# Designing a nanobody against a Paenibacillus anti-anti-sigma factor

Target, an anti-anti-sigma factor from Paenibacillus: MSSIMYDPQGNGKGIPIHYHSRPVGAYLYILLTGKLTYGYESRAKEGLRRAVRPAEGYMIDLSGLALIDSTGLGVLVHFVQTYCKDCRGVAVIVQDELMKELLAIAKLELLMPICESVQEAVQRLDEIGKGLEEGREE

Starting nanobody, numbered sequentially along the chain: QVQLQESGGGLVQAGGSLRLSCAASGNTFSFARMGWYRQAPGKEREFVAAILYGGSTNYADSVKGRFTISRDNAKNTVYLQMNSLKPEDTAVYYCASGRGRYWGQGTQVTVSS

The predicted pose of the binder on its target:
Amino acid sequence: MSSIMYDPQGNGKGIPIHYHSRPVGAYLYILLTGKLTYGYESRAKEGLRRAVRPAEGYMIDLSGLALIDSTGLGVLVHFVQTYCKDCRGVAVIVQDELMKELLAIAKLELLMPICESVQEAVQRLDEIGKGLEEGREE
Amino acid sequence: QVQLQESGGGLVQAGGSLRLSCAASGNTFSFARMGWYRQAPGKEREFVAAILYGGSTNYADSVKGRFTISRDNAKNTVYLQMNSLKPEDTAVYYCASGRGRYWGQGTQVTVSS
């Protein structure tokens, strides 16, 4: 399942939230498009639940988002806590400078590497995995 | 609550085969990477084989070509097919997930010469 469009209520008073996922090595790449804002938290979590599958780590690409607010950032935090308790990590892919500033103000980089490309995200997740290989952190 | 249960160990003659199973229960996202490790008496625990949710595998050099790891994602079960067994394969075999966060209790494999 490489691509999912999720708006089950059809309550489309705004831009639909779209999810596209595909494997990249041991990781799952997830592209978000649309809005990740107040009023859509439950739908976004459900859409992510349907798109996600077990992987060594995740790359969440925000380059297709029109909007994100503090509720949307909470959805990303919830993703980490729910699907990546035992994974290498979740990297965020973003190029928009204003969005990067929002993520920095929220201190998201303390939880997730902030990257500008899939290549950078893979590199950052691979480095984290080196420290966890074969139970060394146990 | 993640739980791992190994089965299938036993006594076998050199050159023989055994198939180990590991039934996993709990949060499926803890099972993205499942692995087998082993520990012989007086030795450190060592990596044997691992498999990702998508089916990609990795093996220790000492078992490559003789052991095959596989998984059934619908059952959350991982298998280790061990062929051409040698006395040096004698060990307690452990199933692990979460890159070593969760371990089973182990199953003894003894290979007699």
């Amino acid at each position: 399942m490489s691509s999912i469009m999720y708006d089950p209520q059809g309550n489309g008073k705004g831009i639909p939230i779209h999810y596209h996922s595909r494997p990249v090595g041991a990781y799952l790449y997830i592209l978000l498009t649309g809005k990740l804002t107040y009023g859509y938290e439950s739908r976004a979590k459900e859409g992510l639940r349907r798109a996600v599958r077990p992987a060594e780590g995740y790359m969440i690409d925000l380059s297709g988002l029109a909007l994100i607010d503090s509720t949307g950032l909470g959805v990303l935090v919830h993703f980490v806590q729910t699907y990546c308790k035992d994974c290498r990590g979740v990297a965020v892919i973003v190029q928009d400078e204003l969005m990067k500033e929002l993520l920095a103000i929220a201190k998201l980089e303390l939880l997730m590497p902030i990257c500008e490309s899939v290549q950078e995200a893979v590199q950052r997740l691979d480095e984290i995995g080196k420290g966890l290989e074969e139970g060394r952190e146990e | 609550q993640v739980q791992l249960q190994e089965s299938g160990g036993g006594l076998v003659q050199a050159g023989g085969s055994l198939r180990l199973s590991c039934a996993a229960s709990g949060n499926t996202f803890s099972f993205a990477r499942m692995g087998w490790y082993r520990q012989a008496p007086g030795k450190e625990r060592e990596f044997v084989a691992a498999i990702l949710y998508g089916g990609s595998t990795n093996y220790a050099d000492s078992v490559k070509g003789r052991f095959t790891i596989s998984r059934d994602n619908a059952k959350n079960t991982v298998y280790l097919q061990m062929n051409s067994l040698k006395p040096e394969d004698t060990a307690v075999y452990y199933c692990a997930s979460g890159r070593g966060r969760y371990w089973g209790q182990g199953t003894q494999v003894t290979v007699s010469s």

All structures and changes in binding described here come from computation, not experiment.

1. The first candidate carries F29R in the binder's CDR1, where phenylalanine rests against target V52, R53, P54 and Y83. Predicted affinity falls sharply from that of the starting design, which remains the incumbent. No reliable complex emerges, probably because a charged side chain suits this largely nonpolar patch poorly.

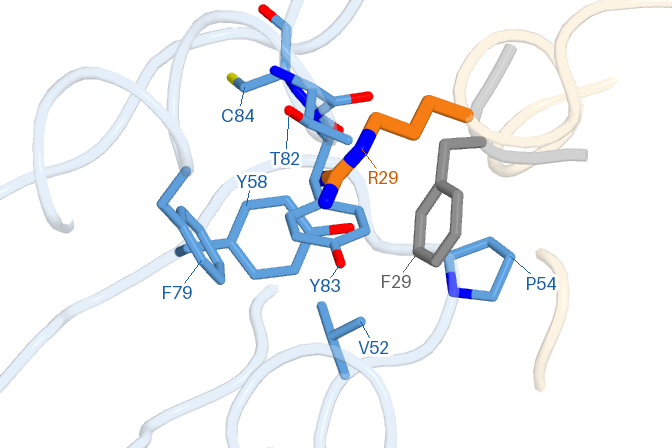
F29R near target V52, P54 and Y83, with the old side chain gray, the new one orange and target residues blue. Only one of the repeated predictions is pictured each time, with dashes for its possible hydrogen bonds; a bond that most other predictions lack is treated as absent in the text.

2. F29K replaces the same phenylalanine with lysine. This candidate is much less likely to bind, by the model, and cannot be placed with confidence. Both positive side chains likely pay for shedding water, and may be repelled by target R53.

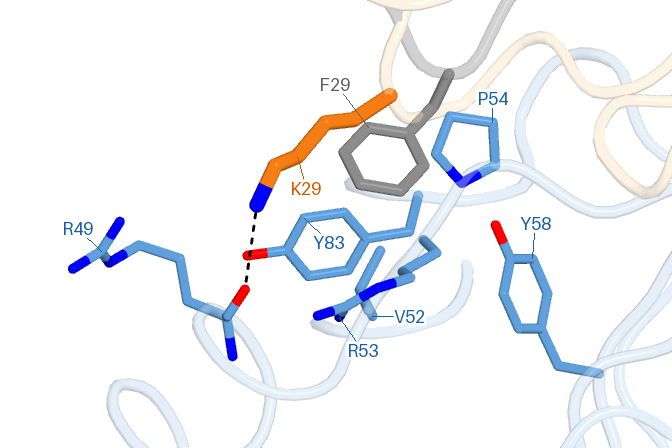
F29K beside target V52, R53, P54 and Y83.

3. F29L/Y53W changes that position again, along with a CDR2 tyrosine that touches target P54. Predicted binding is greatly improved, and this candidate becomes the incumbent. L29 keeps the phenylalanine's partners, while W53 covers target P54 and A55. The binder repositions: its S30 and A32 lose contacts, but its R33 now meets target D86 and hydrogen-bonds to the backbone of target G131 and E133. Better nonpolar fit may permit this arrangement, though neither mutation can be credited alone.

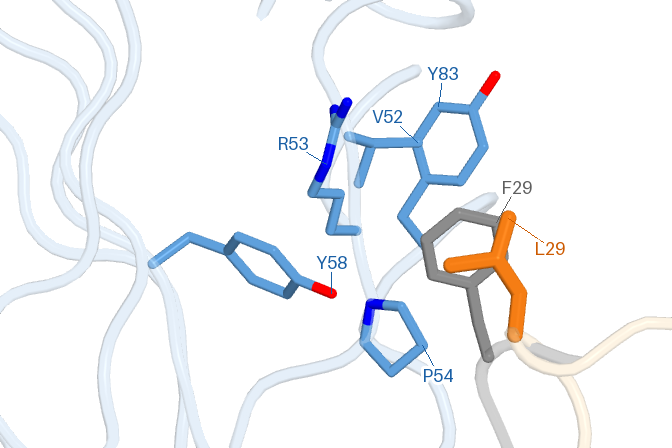
F29L with target V52, R53, P54 and Y83.

4. T28F/L52F puts rings in place of a CDR1 threonine that grazes target P54 and a CDR2 leucine lying against target E56, G131 and L132. The pair is predicted to be very harmful. The model finds no convincing complex; added bulk at either site could be responsible.

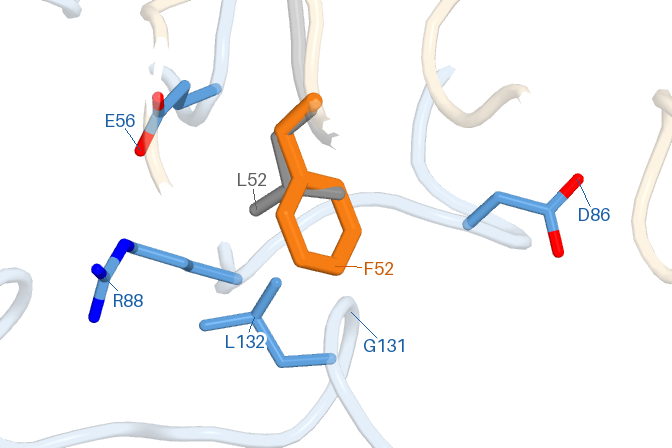
L52F near target E56, G131 and L132.

5. W53Y/R101E restores the tyrosine over target P54 and A55 and reverses the charge of a CDR3 arginine, which pairs with target E137 and lies near target K85. Predicted affinity is far lower. Y53 touches the same residues as the tryptophan. E101 pairs with target K85 but sits near the negative target D86, and the binder's framework Y37 loses target G135. Exchanging one salt bridge for another may not compensate, though the smaller ring could also contribute.

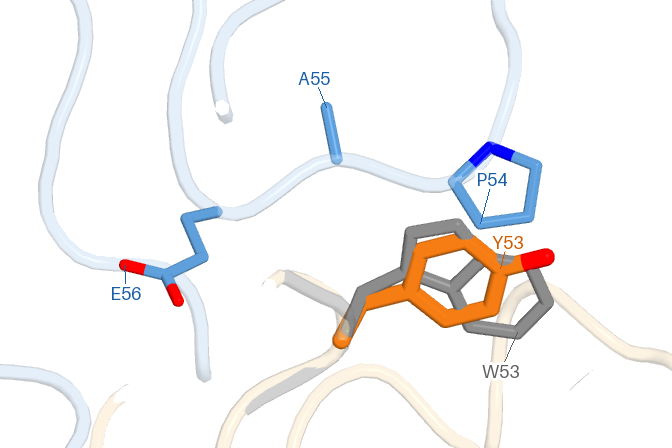
W53Y with target P54, A55 and E56.

6. R33Y/N58Y replaces the CDR1 arginine that touches target D86 and bonds to the backbone of target G131 and E133, plus a CDR2 asparagine bonded to the backbone of target L132. Predicted binding is greatly reduced, with no dependable placement. Both old residues grip the same stretch of target backbone, and tyrosines probably cannot reproduce their geometry.

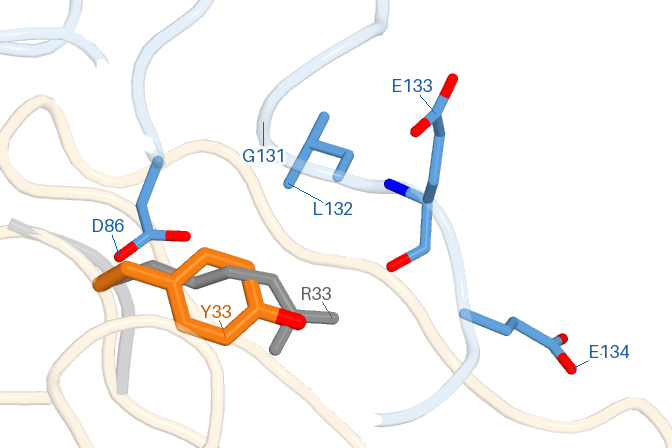
R33Y near target D86, G131 and E133.

7. S56A/N58Y repeats the asparagine mutation and removes the hydroxyl of a CDR2 serine that hydrogen-bonds to target E56 and R88 and touches target L132. Predicted affinity drops steeply. A56 makes no lasting contact, while Y58 bonds to target R88 and leans on target E133. The binder moves and its R33 loses its hold, suggesting that these polar contacts support one another.

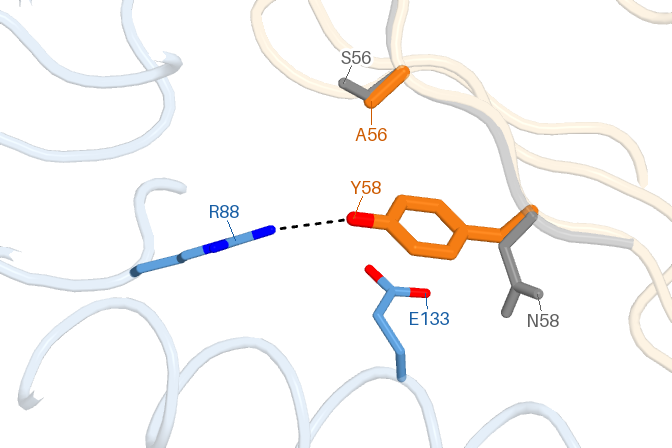
S56A/N58Y with target R88 and E133.

8. T28I makes the threonine at the edge of target P54 larger and nonpolar. By the model, the candidate is far less likely to bind. I28 does settle against P54, but the binder shifts, parting its L29 from target R53 and its R33 from target D86 and G131. The local gain appears to cost more valuable contacts elsewhere.

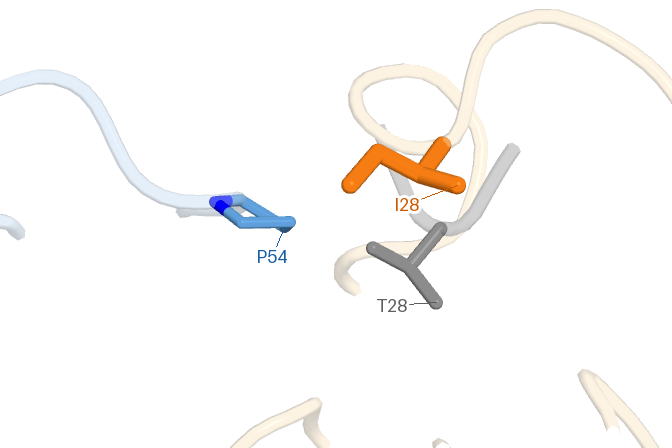
T28I beside target P54.

9. R33H changes only the arginine that reaches target D86, G131 and E133. The mutation is predicted to be very harmful. H33 touches target E56 instead, and the binder's S30 and A32 regain their starting contacts while its Y37 leaves target G135. Histidine, shorter and mostly uncharged, probably cannot maintain the incumbent's arrangement.

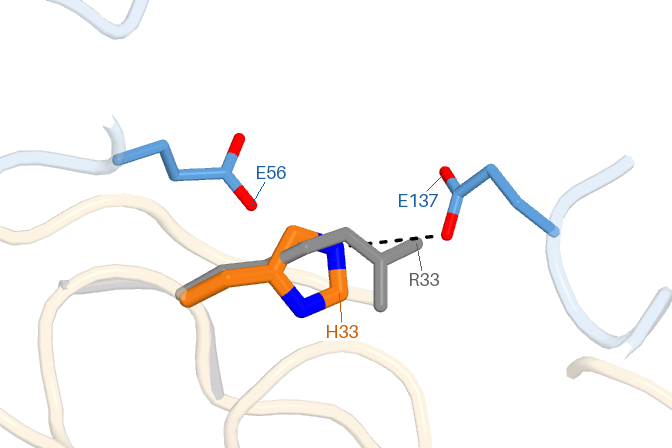
R33H with target E56 and E137.

10. G54H/R99L alters a CDR2 glycine whose backbone bonds to target E56, and a central CDR3 arginine. That arginine forms salt bridges with target D86 and E133, bonds to the backbone of target K130 and E137, and touches target G135 and R136. Predicted affinity is much lower. In the displaced binder, H54 meets target P23 and L99 meets target E56 and R88. Leucine cannot form salt bridges, and histidine may also disturb the glycine's turn.

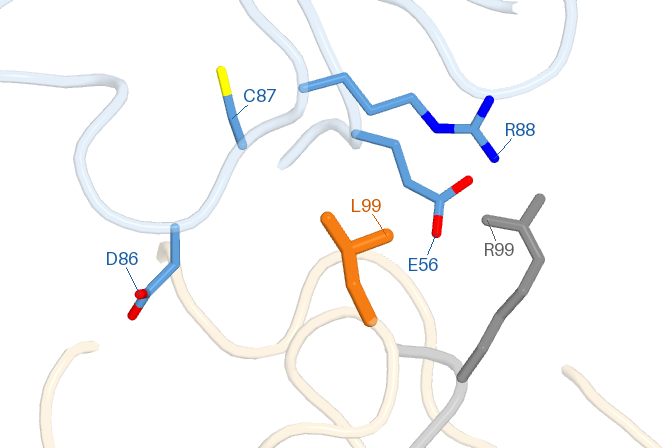
R99L with target E56, D86 and R88.

11. R33Q/R99E makes one arginine neutral and the other negative, where both contact target D86 and E133. Predicted binding is severely reduced, and no credible complex forms. The likely reason is the loss of positive charge, and the arrival of negative charge, beside acidic target residues.

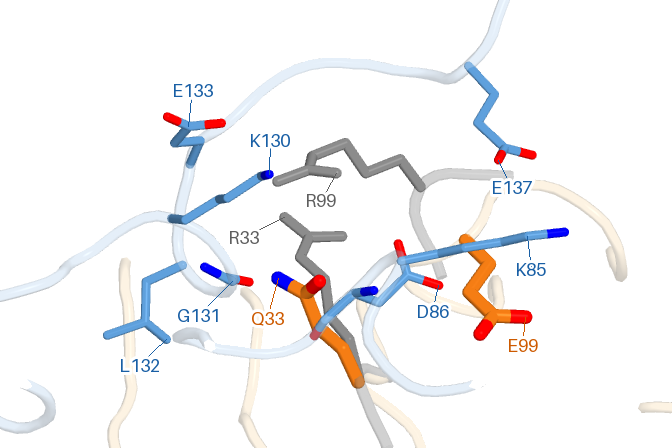
R33Q/R99E near target D86, E133 and E137.

12. T57L replaces a CDR2 threonine that only brushes target L132. Predicted affinity falls a long way. L57 finds no consistent partner, and the binder's R33 and Y37 lose their hydrogen bonds to the target backbone. The old residue's slight contact does not explain this; threonine may help shape the loop.

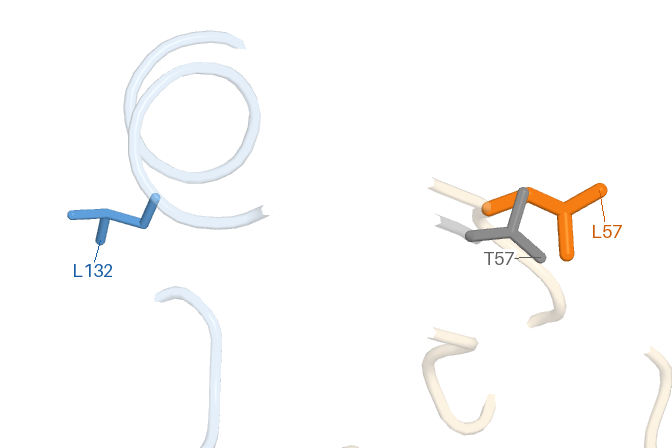
T57L near target L132.

13. A32I enlarges a CDR1 alanine that just reaches target A55. Predicted affinity is higher, and the candidate takes over as incumbent, with F29L and Y53W retained. I32 fits against target P54 and C87, although the binder's R99 gives up its salt bridge with target D86. The branched nonpolar side chain probably fills space that alanine leaves empty.

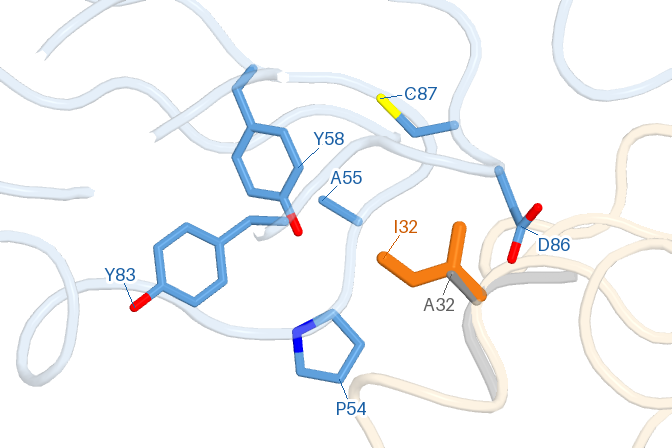
A32I among target P54, A55, Y83 and C87.

14. L52D/W53E introduces acids into CDR2, where leucine contacts target E56, R88, G131 and L132 and tryptophan covers target P54 and A55. The model rates this candidate much less likely to bind and gives it no trustworthy position. Lost nonpolar surface and repulsion from target E56 are both plausible causes.

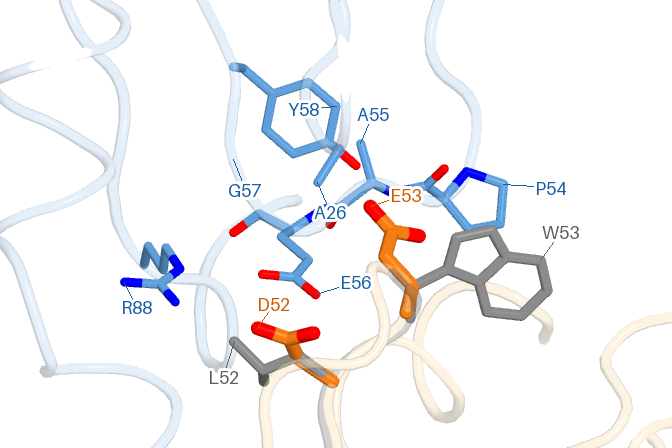
L52D/W53E near target P54, A55, E56 and R88.

15. L52V shortens that same leucine while keeping it nonpolar. The mutation is predicted to be strongly harmful, leaving the binder's placement uncertain. Being nonpolar is apparently not enough here: valine may be too short to span target E56 and L132.

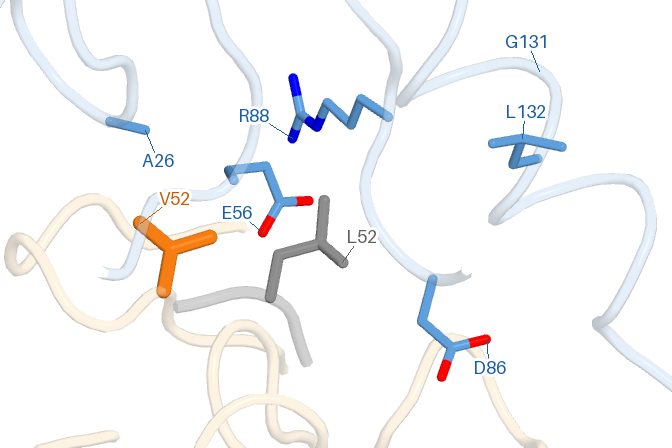
L52V with target E56, R88, G131 and L132.

16. I32Q/R33Y changes the isoleucine against target P54 and C87 and the arginine bonded to target G131 and E133. Predicted binding is far weaker, and the complex is not reliably modelled. Glutamine brings polarity to a nonpolar contact, but R33Y also appears in candidate 6 and might suffice to explain the loss.

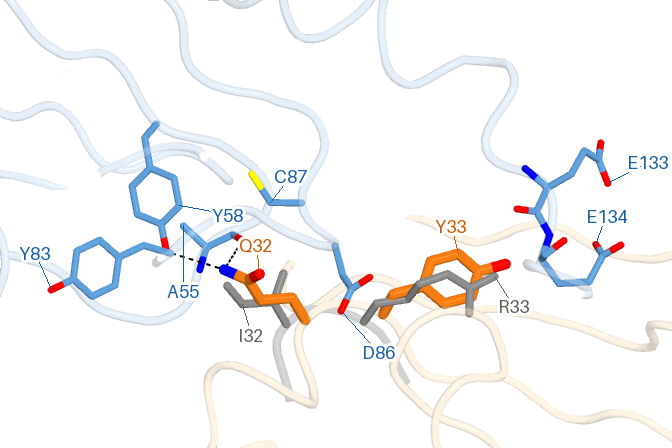
I32Q/R33Y near target Y83, D86, C87 and E133.

17. L52Y sets a large ring where leucine lies between target E56, R88, G131 and L132. Predicted affinity declines sharply. Y52 keeps target E56 and R88 and bonds to target E133, but the binder is displaced. Its R33 gains a salt bridge with target E137 yet loses target G131, and its I32 leaves target P54. Taken with L52V, this suggests a site closely matched to leucine's size and shape.

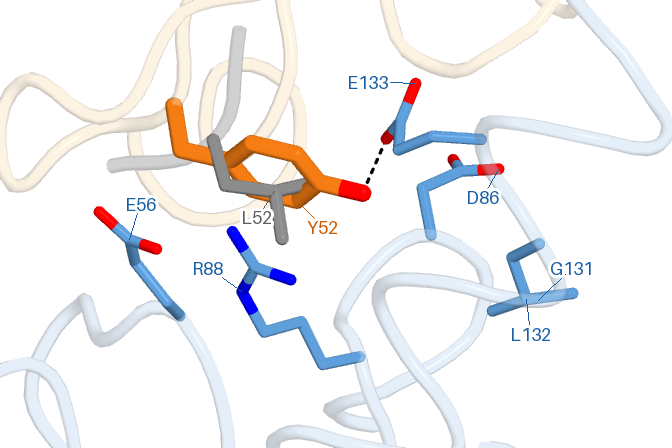
L52Y with target E56, R88, L132 and E133.

18. T28R/G98N enlarges the threonine near target P54 and a CDR3 glycine in faint contact with target D86. Predicted binding is heavily reduced, with no well-defined complex. Such marginal contacts explain little, though crowding or a strained CDR3 backbone is possible.

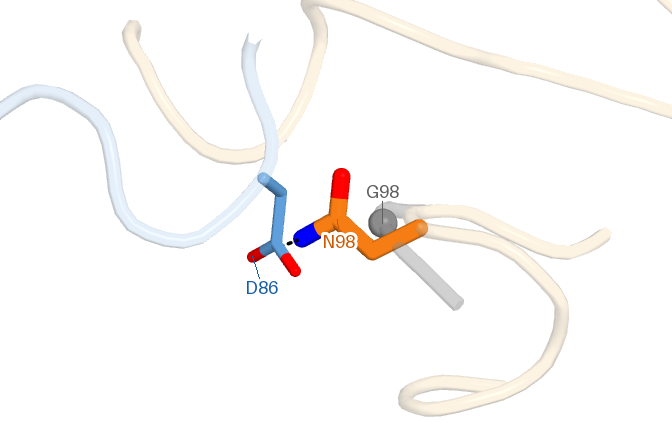
G98N near target D86.

The best design overall is candidate 13, which carries F29L/A32I/Y53W. Its interface is confidently modelled, and its predicted affinity is far above that of the start.

Final nanobody: QVQLQESGGGLVQAGGSLRLSCAASGNTLSFIRMGWYRQAPGKEREFVAAILWGGSTNYADSVKGRFTISRDNAKNTVYLQMNSLKPEDTAVYYCASGRGRYWGQGTQVTVSS

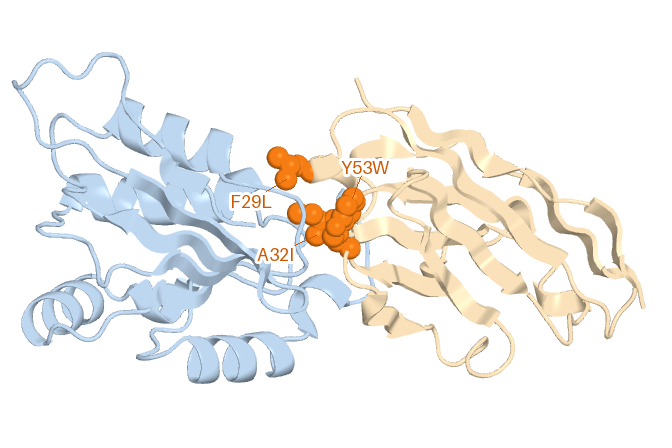
The whole final complex, with the target pale blue, the binder pale orange and the side chains that differ from the start as orange spheres.

The predictions favor nonpolar side chains around target P54. Binder L29 contacts the V52–P54 stretch and Y83, I32 reaches P54 and C87, and W53 covers P54 and A55. Of these mutations, only A32I shows its predicted benefit in isolation. At binder position 52, leucine is preferred to both valine and tyrosine.

The target's acidic residues and the exposed backbone of its K130–E137 stretch favor arginine at binder position 33 and, on evidence from paired mutations, at 99 and 101. Binder G54, G55 and S56 supply hydrogen bonds to target E56, and binder N58 bonds to target L132. The binder's framework also takes part, with Y37, F47 and W103 lying along target E134–R136.

The predictions argue against positive charge at binder position 29, acids in place of the nonpolar CDR2 residues or the CDR3 arginines, and extra bulk at 28 or 57. A lightly touching residue is not necessarily free to change, and a new contact tends to be favored only when the binder keeps its hold on both the P54 patch and the target's C-terminal stretch.